Substitutions in a minibinder against a Shewanella DUF2057 protein

The target is a DUF2057 domain-containing protein from Shewanella, possibly just one domain of it.

Target sequence: MNIIMMNSFSVKMLLTSTTVGLTLLFGMPAQASSITVPDSMIVETVNGQNVSIKNTIGLSHGQQLVEINYSDLFQDNADDSGHWVRSESLYLTLEVAENQRYELATPDIYSAEDAREFLDNPQVTLSVNGQQQKNVALLTQSQLLTQLVLR

Starting binder, 69 residues: DDEEELERESQMYLNALGVFMRKIQRALEDEEEEEEEREREFRLYSAVYNTLLRKFLAARARMAAARAQ

This is the structural model for those sequences.
Amino acid sequence: MNIIMMNSFSVKMLLTSTTVGLTLLFGMPAQASSITVPDSMIVETVNGQNVSIKNTIGLSHGQQLVEINYSDLFQDNADDSGHWVRSESLYLTLEVAENQRYELATPDIYSAEDAREFLDNPQVTLSVNGQQQKNVALLTQSQLLTQLVLR
Amino acid sequence: DDEEELERESQMYLNALGVFMRKIQRALEDEEEEEEEREREFRLYSAVYNTLLRKFLAARARMAAARAQ
């Protein structure tokens, strides 16, 4: 069922917002910089645009909003089918300079318990061109909205 | 200084509007979720989108006012 007949009101509300949505669509700018995430992470979008599923994603110059999901499998022993630990979307705001290689690293996470502790307050290390710069917090959706809406 | 901060703020709202527009699109396209859940997600993300839009336009207006001074 491709169209929800009882939700035609919802479709009309989306069409009403079309003009604003079109002003938010970027052209395809040059991507001279990149961000690399660990294997436990997937970059879902950059500024709302879907990206390829890989560890290194191209970034344009300027302010970027990177959407990341944590997902990893932990086993207590060889006979265990494992315990997945997955996060909701996490957000990184990053001012991207030209021709830079950004890298994120998690702390050491060896167990599902370690992962849950990490996700309680996700702090990652940001490196630029192989040099560690600082620790940054990944924001939950609620934390992102608090920064943007309640300022 | 103030203009640079307003430009950064404006760009951040624009980036966020992109993210929540995508979430609205996903809520409309996800056939695997229950209809009630999809409707709830659509209303939530639409409300967020509209709030961010007002913030973006306010930032743009402040930039225009600063440049007129």
């Amino acid at each position: 069922m491709n169209i929800i007949m009882m939700n035609s009101f919802s479709v009309k509300m989306l069409l009403t917002s079309t003009t604003v949505g079109l002003t938010l669509l970027f052209g395809m700018p040059a991507q001279a910089s990149s961000i690399t995430v660990p294997d436990s992470m997937i970059v879902e979008t950059v500024n709302g645009q879907n990206v390829s599923i890989k560890n290194t994603i191209g970034l344009s110059h300027g302010q970027q909003l990177v959407e990341i999901n944590y997902s990893d499998l932990f086993q207590d022993n060889a006979d265990d089918s494992g315990h997945w630990v997955r996060s909701e979307s996490l957000y990184l705001t990053l001012e991207v300079a030209e021709n830079q290689r950004y890298e994120l690293a998690t702390p050491d996470i060896y167990s599902a318990e370690d992962a849950r502790e990490f996700l309680d307050n996700p702090q990652v290390t940001l490196s630029v061109n192989g040099q560690q710069q600082k620790n940054v917090a990944l924001l939950t959706q609620s934390q992102l909205l608090t920064q943007l809406v309640l300022r | 200084d103030d203009e640079e901060e307003l430009e950064r703020e404006s760009q951040m709202y624009l980036n966020a509007l992109g993210v929540f527009m995508r979430k609205i699109q996903r809520a409309l396209e996800d056939e695997e979720e229950e209809e009630e859940e999809r409707e709830r997600e659509f209303r939530l993300y639409s409300a967020v989108y509209n709030t961010l839009l007002r913030k973006f336009l306010a930032a743009r207006a402040r930039m225009a006012a600063a440049r007129a001074q």

All structures and binding changes here are computed predictions, not experimental observations.

The first design, R22L/L44K/L57R, ranks higher than the starting binder and becomes the working design. In binder helix 1, R22 hydrogen-bonds to target N50, whereas leucine only brushes target T45, G48 and N50. The binder shifts and its R26 takes over the bond to N50, which may be why R22 is dispensable. Positions 44 and 57 in helix 2 have no lasting target contact before or after. None of the three substitutions can be credited individually.

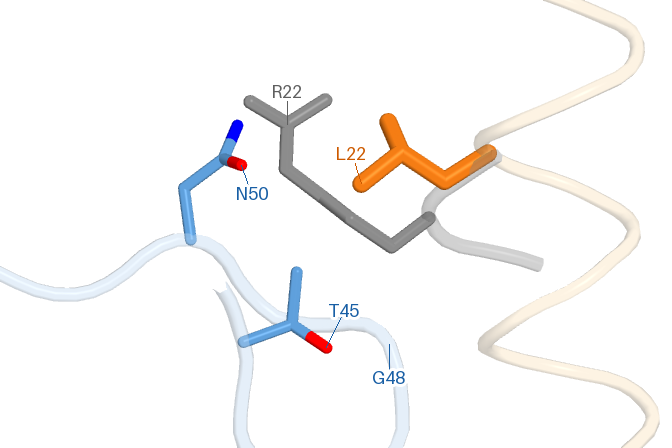
R22L beside target T45, G48 and N50, with the old side chain in gray, the new one in orange and target residues in blue. The close-ups each come from a single predicted structure, whose polar contacts are dashed; the text goes by what most predictions agree on, which may be fewer bonds.

R8Q/F20T/Q25E scores far below the working design and is dropped. Binder R8 lies against target Q63 and forms a salt bridge with E95, while the shorter, neutral glutamine hardly reaches either. F20 rests on target Q141 and L145, and threonine loses both. E25 picks up target K12, and the binder moves. Losing a charge pair or a large hydrophobic side chain could each explain the decline.

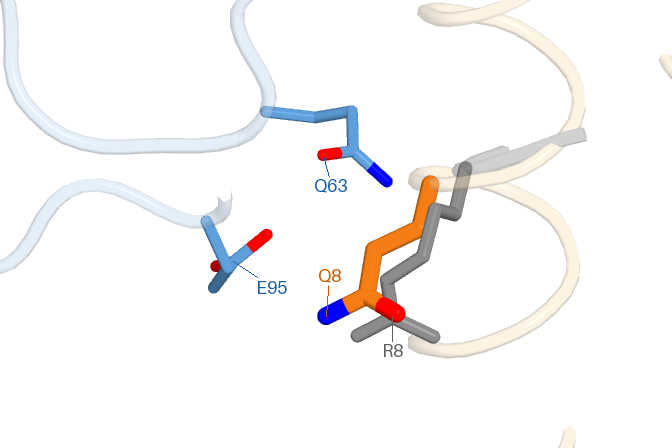
R8Q with target Q63 and E95.

K23Y/K55R is predicted to destabilize the complex greatly, so it is not kept. Binder K23 forms a salt bridge with target E67. Tyrosine hydrogen-bonds to target E67 and Y91 and leans on Q141, but has no positive charge. R55 keeps the lysine's contacts with target V149 and adds a bond to the backbone of L148. The new bonds apparently do not make up for what is lost, which includes the salt bridge and the link from binder R26 to target N50.

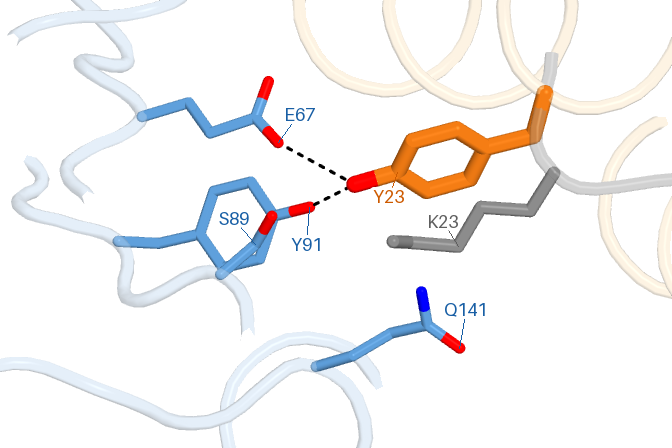
K23Y among target E67, S89, Y91 and Q141.

A16W ranks much lower, and alanine stays. This helix 1 alanine only grazes target L65 and L148, while tryptophan presses against target L65, Y91, L139 and L144. The surrounding contacts rearrange: some form, but binder Q11 leaves target Q63, Y13 loses its bond to the target L148 backbone, and F20 trades target L145 for L144. The ring suits the hydrophobic chemistry here but is probably too bulky to fit without disturbing its neighbors.

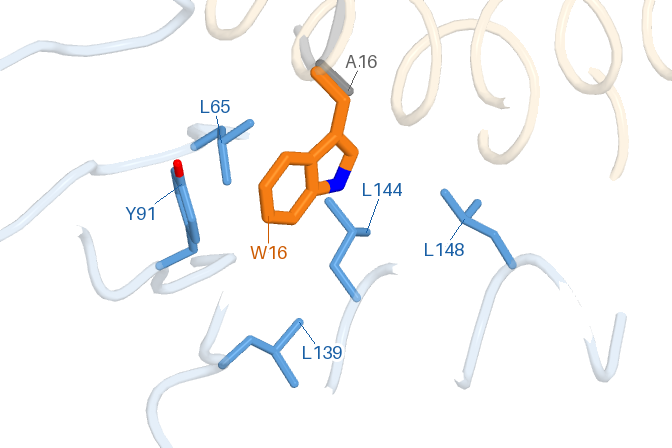
A16W with target L65, Y91, L139, L144 and L148.

With N15F/V19K, the design falls far below the working design and is discarded. Binder N15 hydrogen-bonds to target N47 and the Q63 backbone, and V19, a helical turn away, sits against target G48, L65 and Y91. The variant cannot be placed reliably, so its contacts are unknown. Phenylalanine cannot make those hydrogen bonds, and lysine would bring a charge to a largely nonpolar patch; either could contribute.

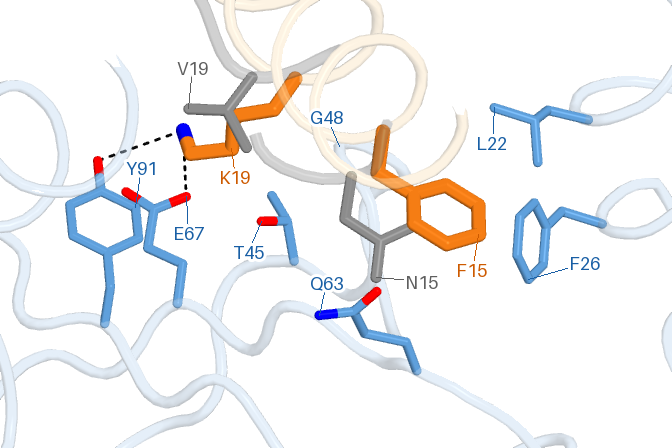
N15F/V19K with nearby target residues, including T45, G48, Q63, E67 and Y91.

Y13F/Y45Q ranks far lower and is set aside. Binder Y13 lies on target L148 and hydrogen-bonds to its backbone, while Y45 in helix 2 just reaches target Q141. The substitutions remove a hydroxyl from the first site and an aromatic ring from the second. No dependable bound structure emerges, and the old contacts do not establish which loss matters.

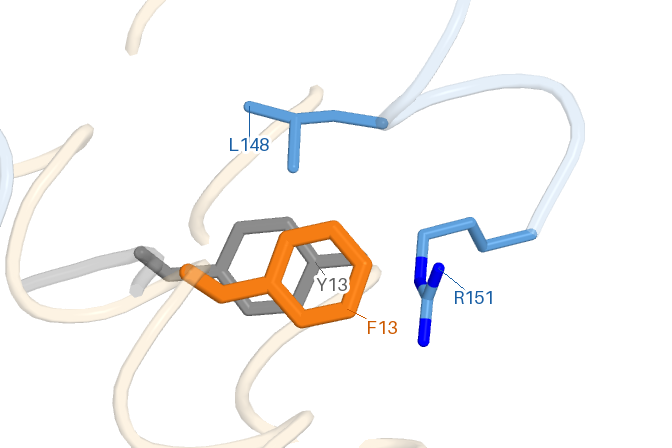
Y13F near target L148 and R151.

T51L leaves the ranking essentially unchanged, and the working design keeps threonine. Both side chains at this helix 2 position rest against target V149, so the larger hydrophobic group seems to find nothing extra to cover.

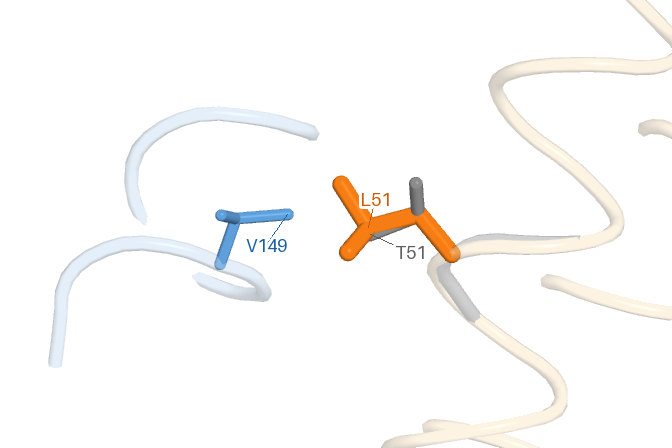
T51L beside target V149, with the old binder superimposed on the new pose.

M12K/Y13R is predicted to destabilize the complex severely and is rejected. Binder M12 contacts target Q63, and Y13 contacts target L148. Where the variant would sit is uncertain. Two adjacent positive charges are plausibly a poor match for a surface that includes this leucine, since burying them means stripping away their water.

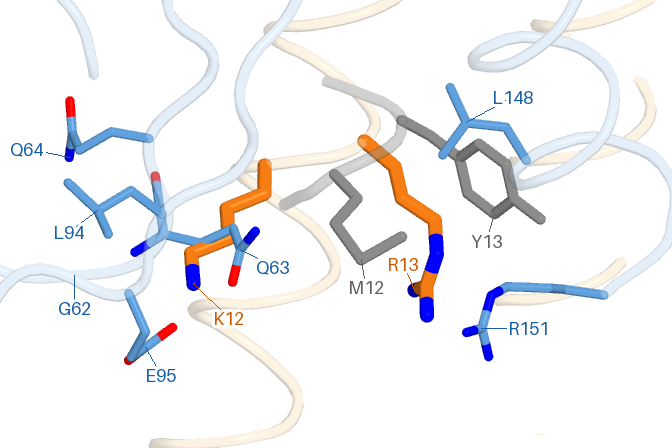
M12K/Y13R overlaid on the earlier design's pose, near target Q63, E95, L148 and R151.

V19R scores far below the working design, so valine remains. Valine fits against target G48, L65 and Y91, and with arginine the binder has no well-defined placement. This single substitution shows that position 19 is sensitive in its own right, probably because a long, charged side chain cannot settle where a compact nonpolar one does. It also suggests that V19K could account for the earlier N15F/V19K result.

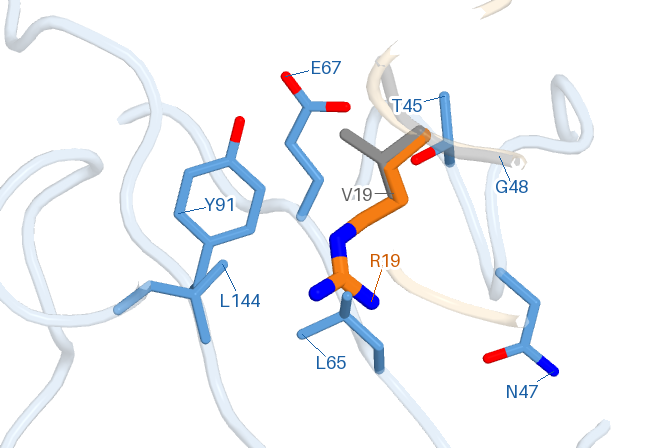
V19R overlaid on the earlier design's pose, with target G48, L65, E67 and Y91.

Y13L is predicted to stabilize the complex and joins the working design. Tyrosine's packing and backbone hydrogen bond at target L148 give way to a light touch from leucine. Elsewhere, binder K23 gains a hydrogen bond to target S89, and R8 loses its salt bridge to target E95. These contacts do not clearly explain the gain, though leucine's strong preference for helices may help. The tyrosine's hydrogen bond is evidently optional, so its loss alone is an unlikely explanation for Y13F/Y45Q.

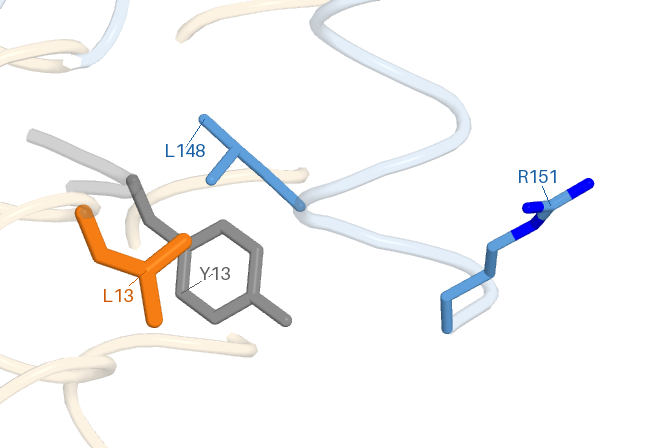
Y13L near target L148 and R151.

G18K/Q25L/Y45F scores about level with the working design and is not adopted. Binder G18 skims target N47 and G48, and lysine makes fuller contact with N47. Position 25 stays free of any regular contact, and F45 grazes target Q141 just as tyrosine does. The hydroxyl at 45 appears to matter little.

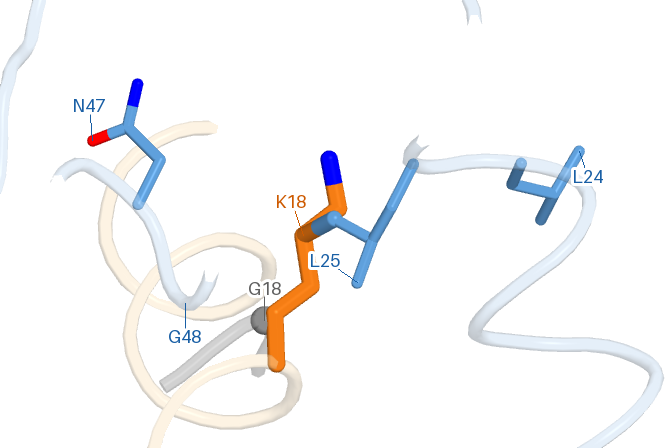
G18K with target L24, L25, N47 and G48.

L14A makes no appreciable difference to the ranking, and leucine is retained. Neither side chain at this helix 1 position holds a consistent target contact, which fits the outcome, although the binder shifts and its M21 meets target T18.

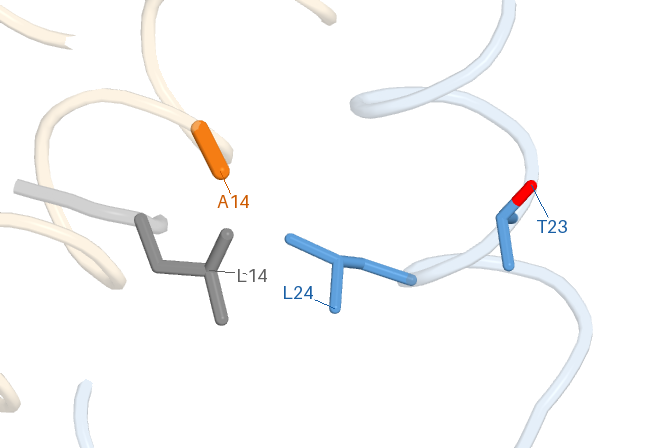
Binder substitution L14A near target T23 and L24.

R8Y/Q25N ranks lower and is left behind. Tyrosine lies against target Q63 as arginine does, and position 25 remains out of regular contact. Binder M12, however, loses its contact with target L148. That lost hydrophobic packing may be the cost, as may the missing positive charge near target E95, although the salt bridge is already absent from the working design.

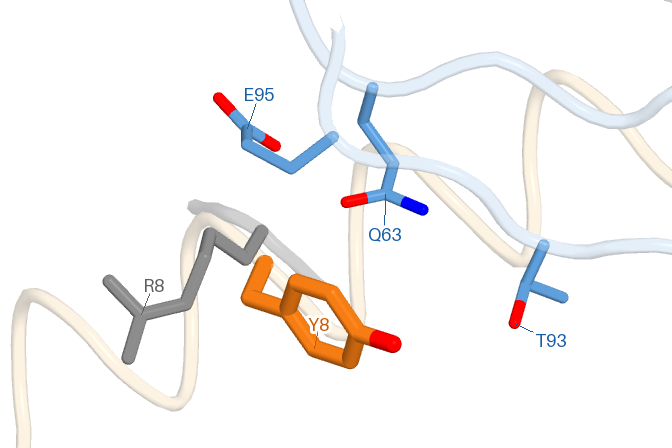
R8Y with target Q63, T93 and E95.

For M21N/V48N the ranking is about the same, so the working design stands. Binder M21 contacts target V20, whereas asparagine only skirts target T18, L22 and L25. In helix 2, N48 rests on target L145 as valine does. Neither position seems to depend strongly on its hydrophobic side chain.

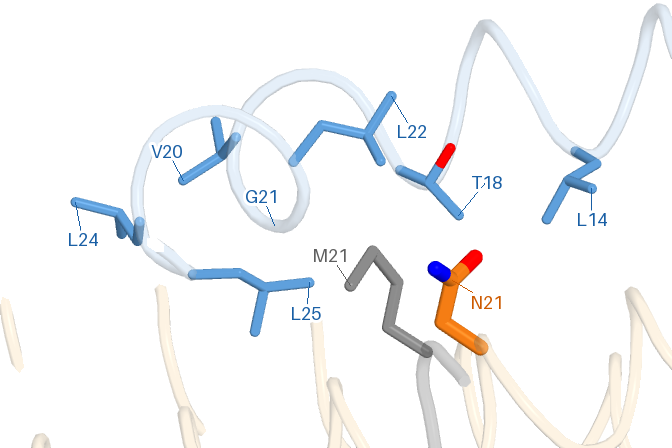
M21N with nearby target residues, including T18, V20, L22 and L25.

F20T/K23R scores far lower and goes no further. Binder F20 lies against target Q141, and K23 pairs with target E67 while hydrogen-bonding to S89. The variant yields no trustworthy arrangement of the two proteins. Arginine keeps the charge, and F20T also appears in an earlier steep decline, so suspicion falls on the lost ring. Neither design isolates it, however, and arginine's broader tip could also fit poorly.

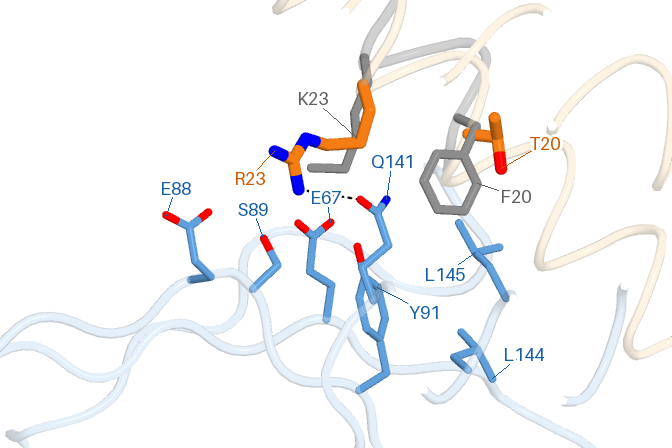
F20T/K23R with target E67, S89, Y91, Q141, L144 and L145.

V19Q/Q25F/E39D is predicted to destabilize the complex sharply and is not carried forward. Beforehand, binder V19 covers target G48, L65 and Y91, Q25 has no stable partner, and E39 in helix 2 touches target F9. The new contacts cannot be assigned with confidence. Given the lysine and arginine results, V19Q is the likeliest cause, suggesting that a longer polar side chain is unwelcome even without a charge.

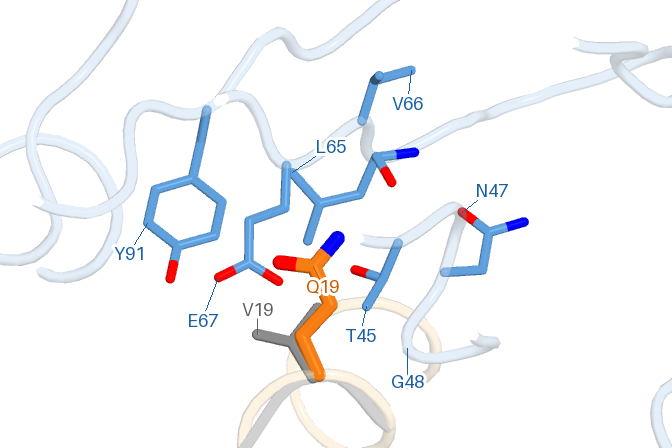
V19Q overlaid on the earlier design's pose, with target N47, G48, L65 and Y91.

L13Y/L28F scores below the working design, which keeps both leucines. Tyrosine recovers its packing and backbone bond at target L148, and position 28, late in helix 1, moves from target M13 to M6 and F9. The binder shifts: its E5 pairs with target R151, K23 swaps target S89 for Y91, and R8 and T51 leave target Q63 and V149, respectively. Undoing Y13L could be enough to explain the decline, so the effect of F28 remains unclear.

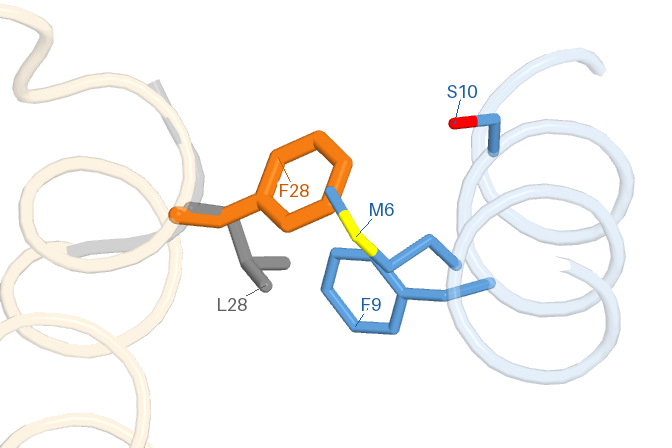
L28F near target M6, F9 and S10, with the old binder superimposed on the new pose.

N15S ranks roughly even with the working design and is not taken up. Serine still touches target N47 and L65 but lacks asparagine's hydrogen bonds to N47 and the Q63 backbone. As the binder resettles, its L17 meets target V20 and V19 leaves target G48 and L65. Either those hydrogen bonds contribute little overall or the new placement compensates.

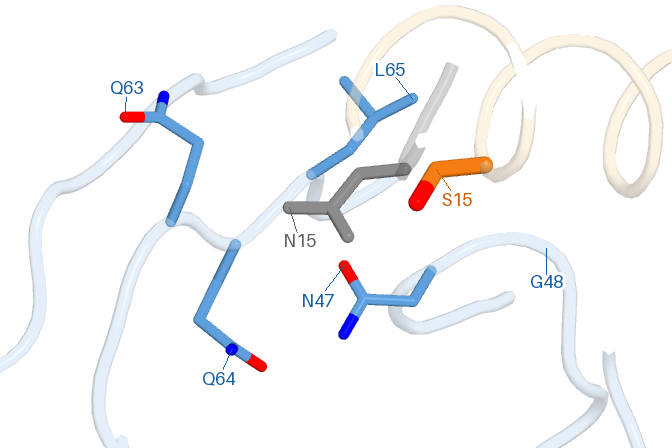
N15S with target N47, G48, Q63, Q64 and L65.

G18N/V48A ranks higher and becomes the working design. Where binder G18 only skims target N47 and G48, asparagine supplies an amide that hydrogen-bonds to target T23. A48 keeps the contact with target L145 despite its smaller size, and binder F20 gains target L144. The new bond may help, and alanine may permit a closer fit or steady helix 2, but neither substitution is tested alone.

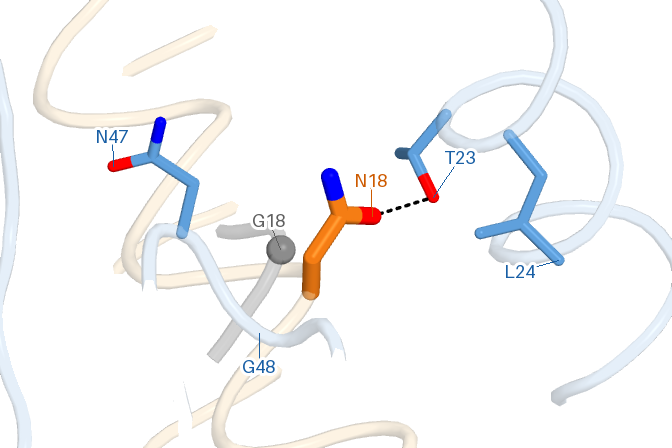
G18N with target T23, L24, N47 and G48.

That design is the best overall. It carries Y13L/G18N/R22L/L44K/V48A/L57R, ranks far higher than the starting binder and has a confidently predicted interface.

Final sequence: DDEEELERESQMLLNALNVFMLKIQRALEDEEEEEEEREREFRKYSAAYNTLLRKFRAARARMAAARAQ

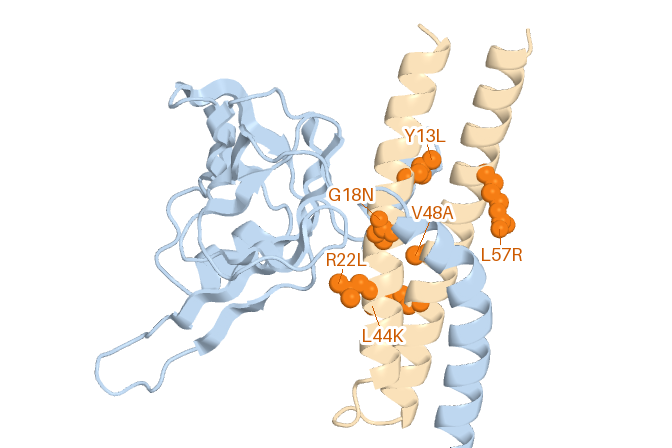
The whole final complex, with the target in pale blue, the binder in pale orange and side chains that differ from the start as orange spheres.

For this target, the predictions favor a binder whose first helix fits closely against the surface around target L65 and Y91. That means a small residue at binder position 16 and a compact nonpolar one at 19, both supported by single substitutions, with leucine preferred over tyrosine at 13. Combined substitutions suggest, less directly, keeping hydrophobic M12 against target L65 and L148, aromatic F20 against target Q141 and L144, positively charged K23 opposite target E67, and R8 beside target Q63.

Around that center, the favored design has hydrogen bonds from binder N15, N18 and R26 to target N47, T23 and N50, respectively, though serine also serves at 15. In helix 2, A48, T51, L52 and K55 cover target L145, L148 and V149, with some latitude at 48 and 51. The predictions argue against a bulky ring at 16 and long polar or charged side chains at 19, and probably against paired positive charges at 12 and 13, threonine at 20 and loss of the charge at 23. Extra contacts are a poor guide by themselves, since tryptophan at 16 touches more of the target and ranks much lower, while leucine at 13 touches less and ranks higher.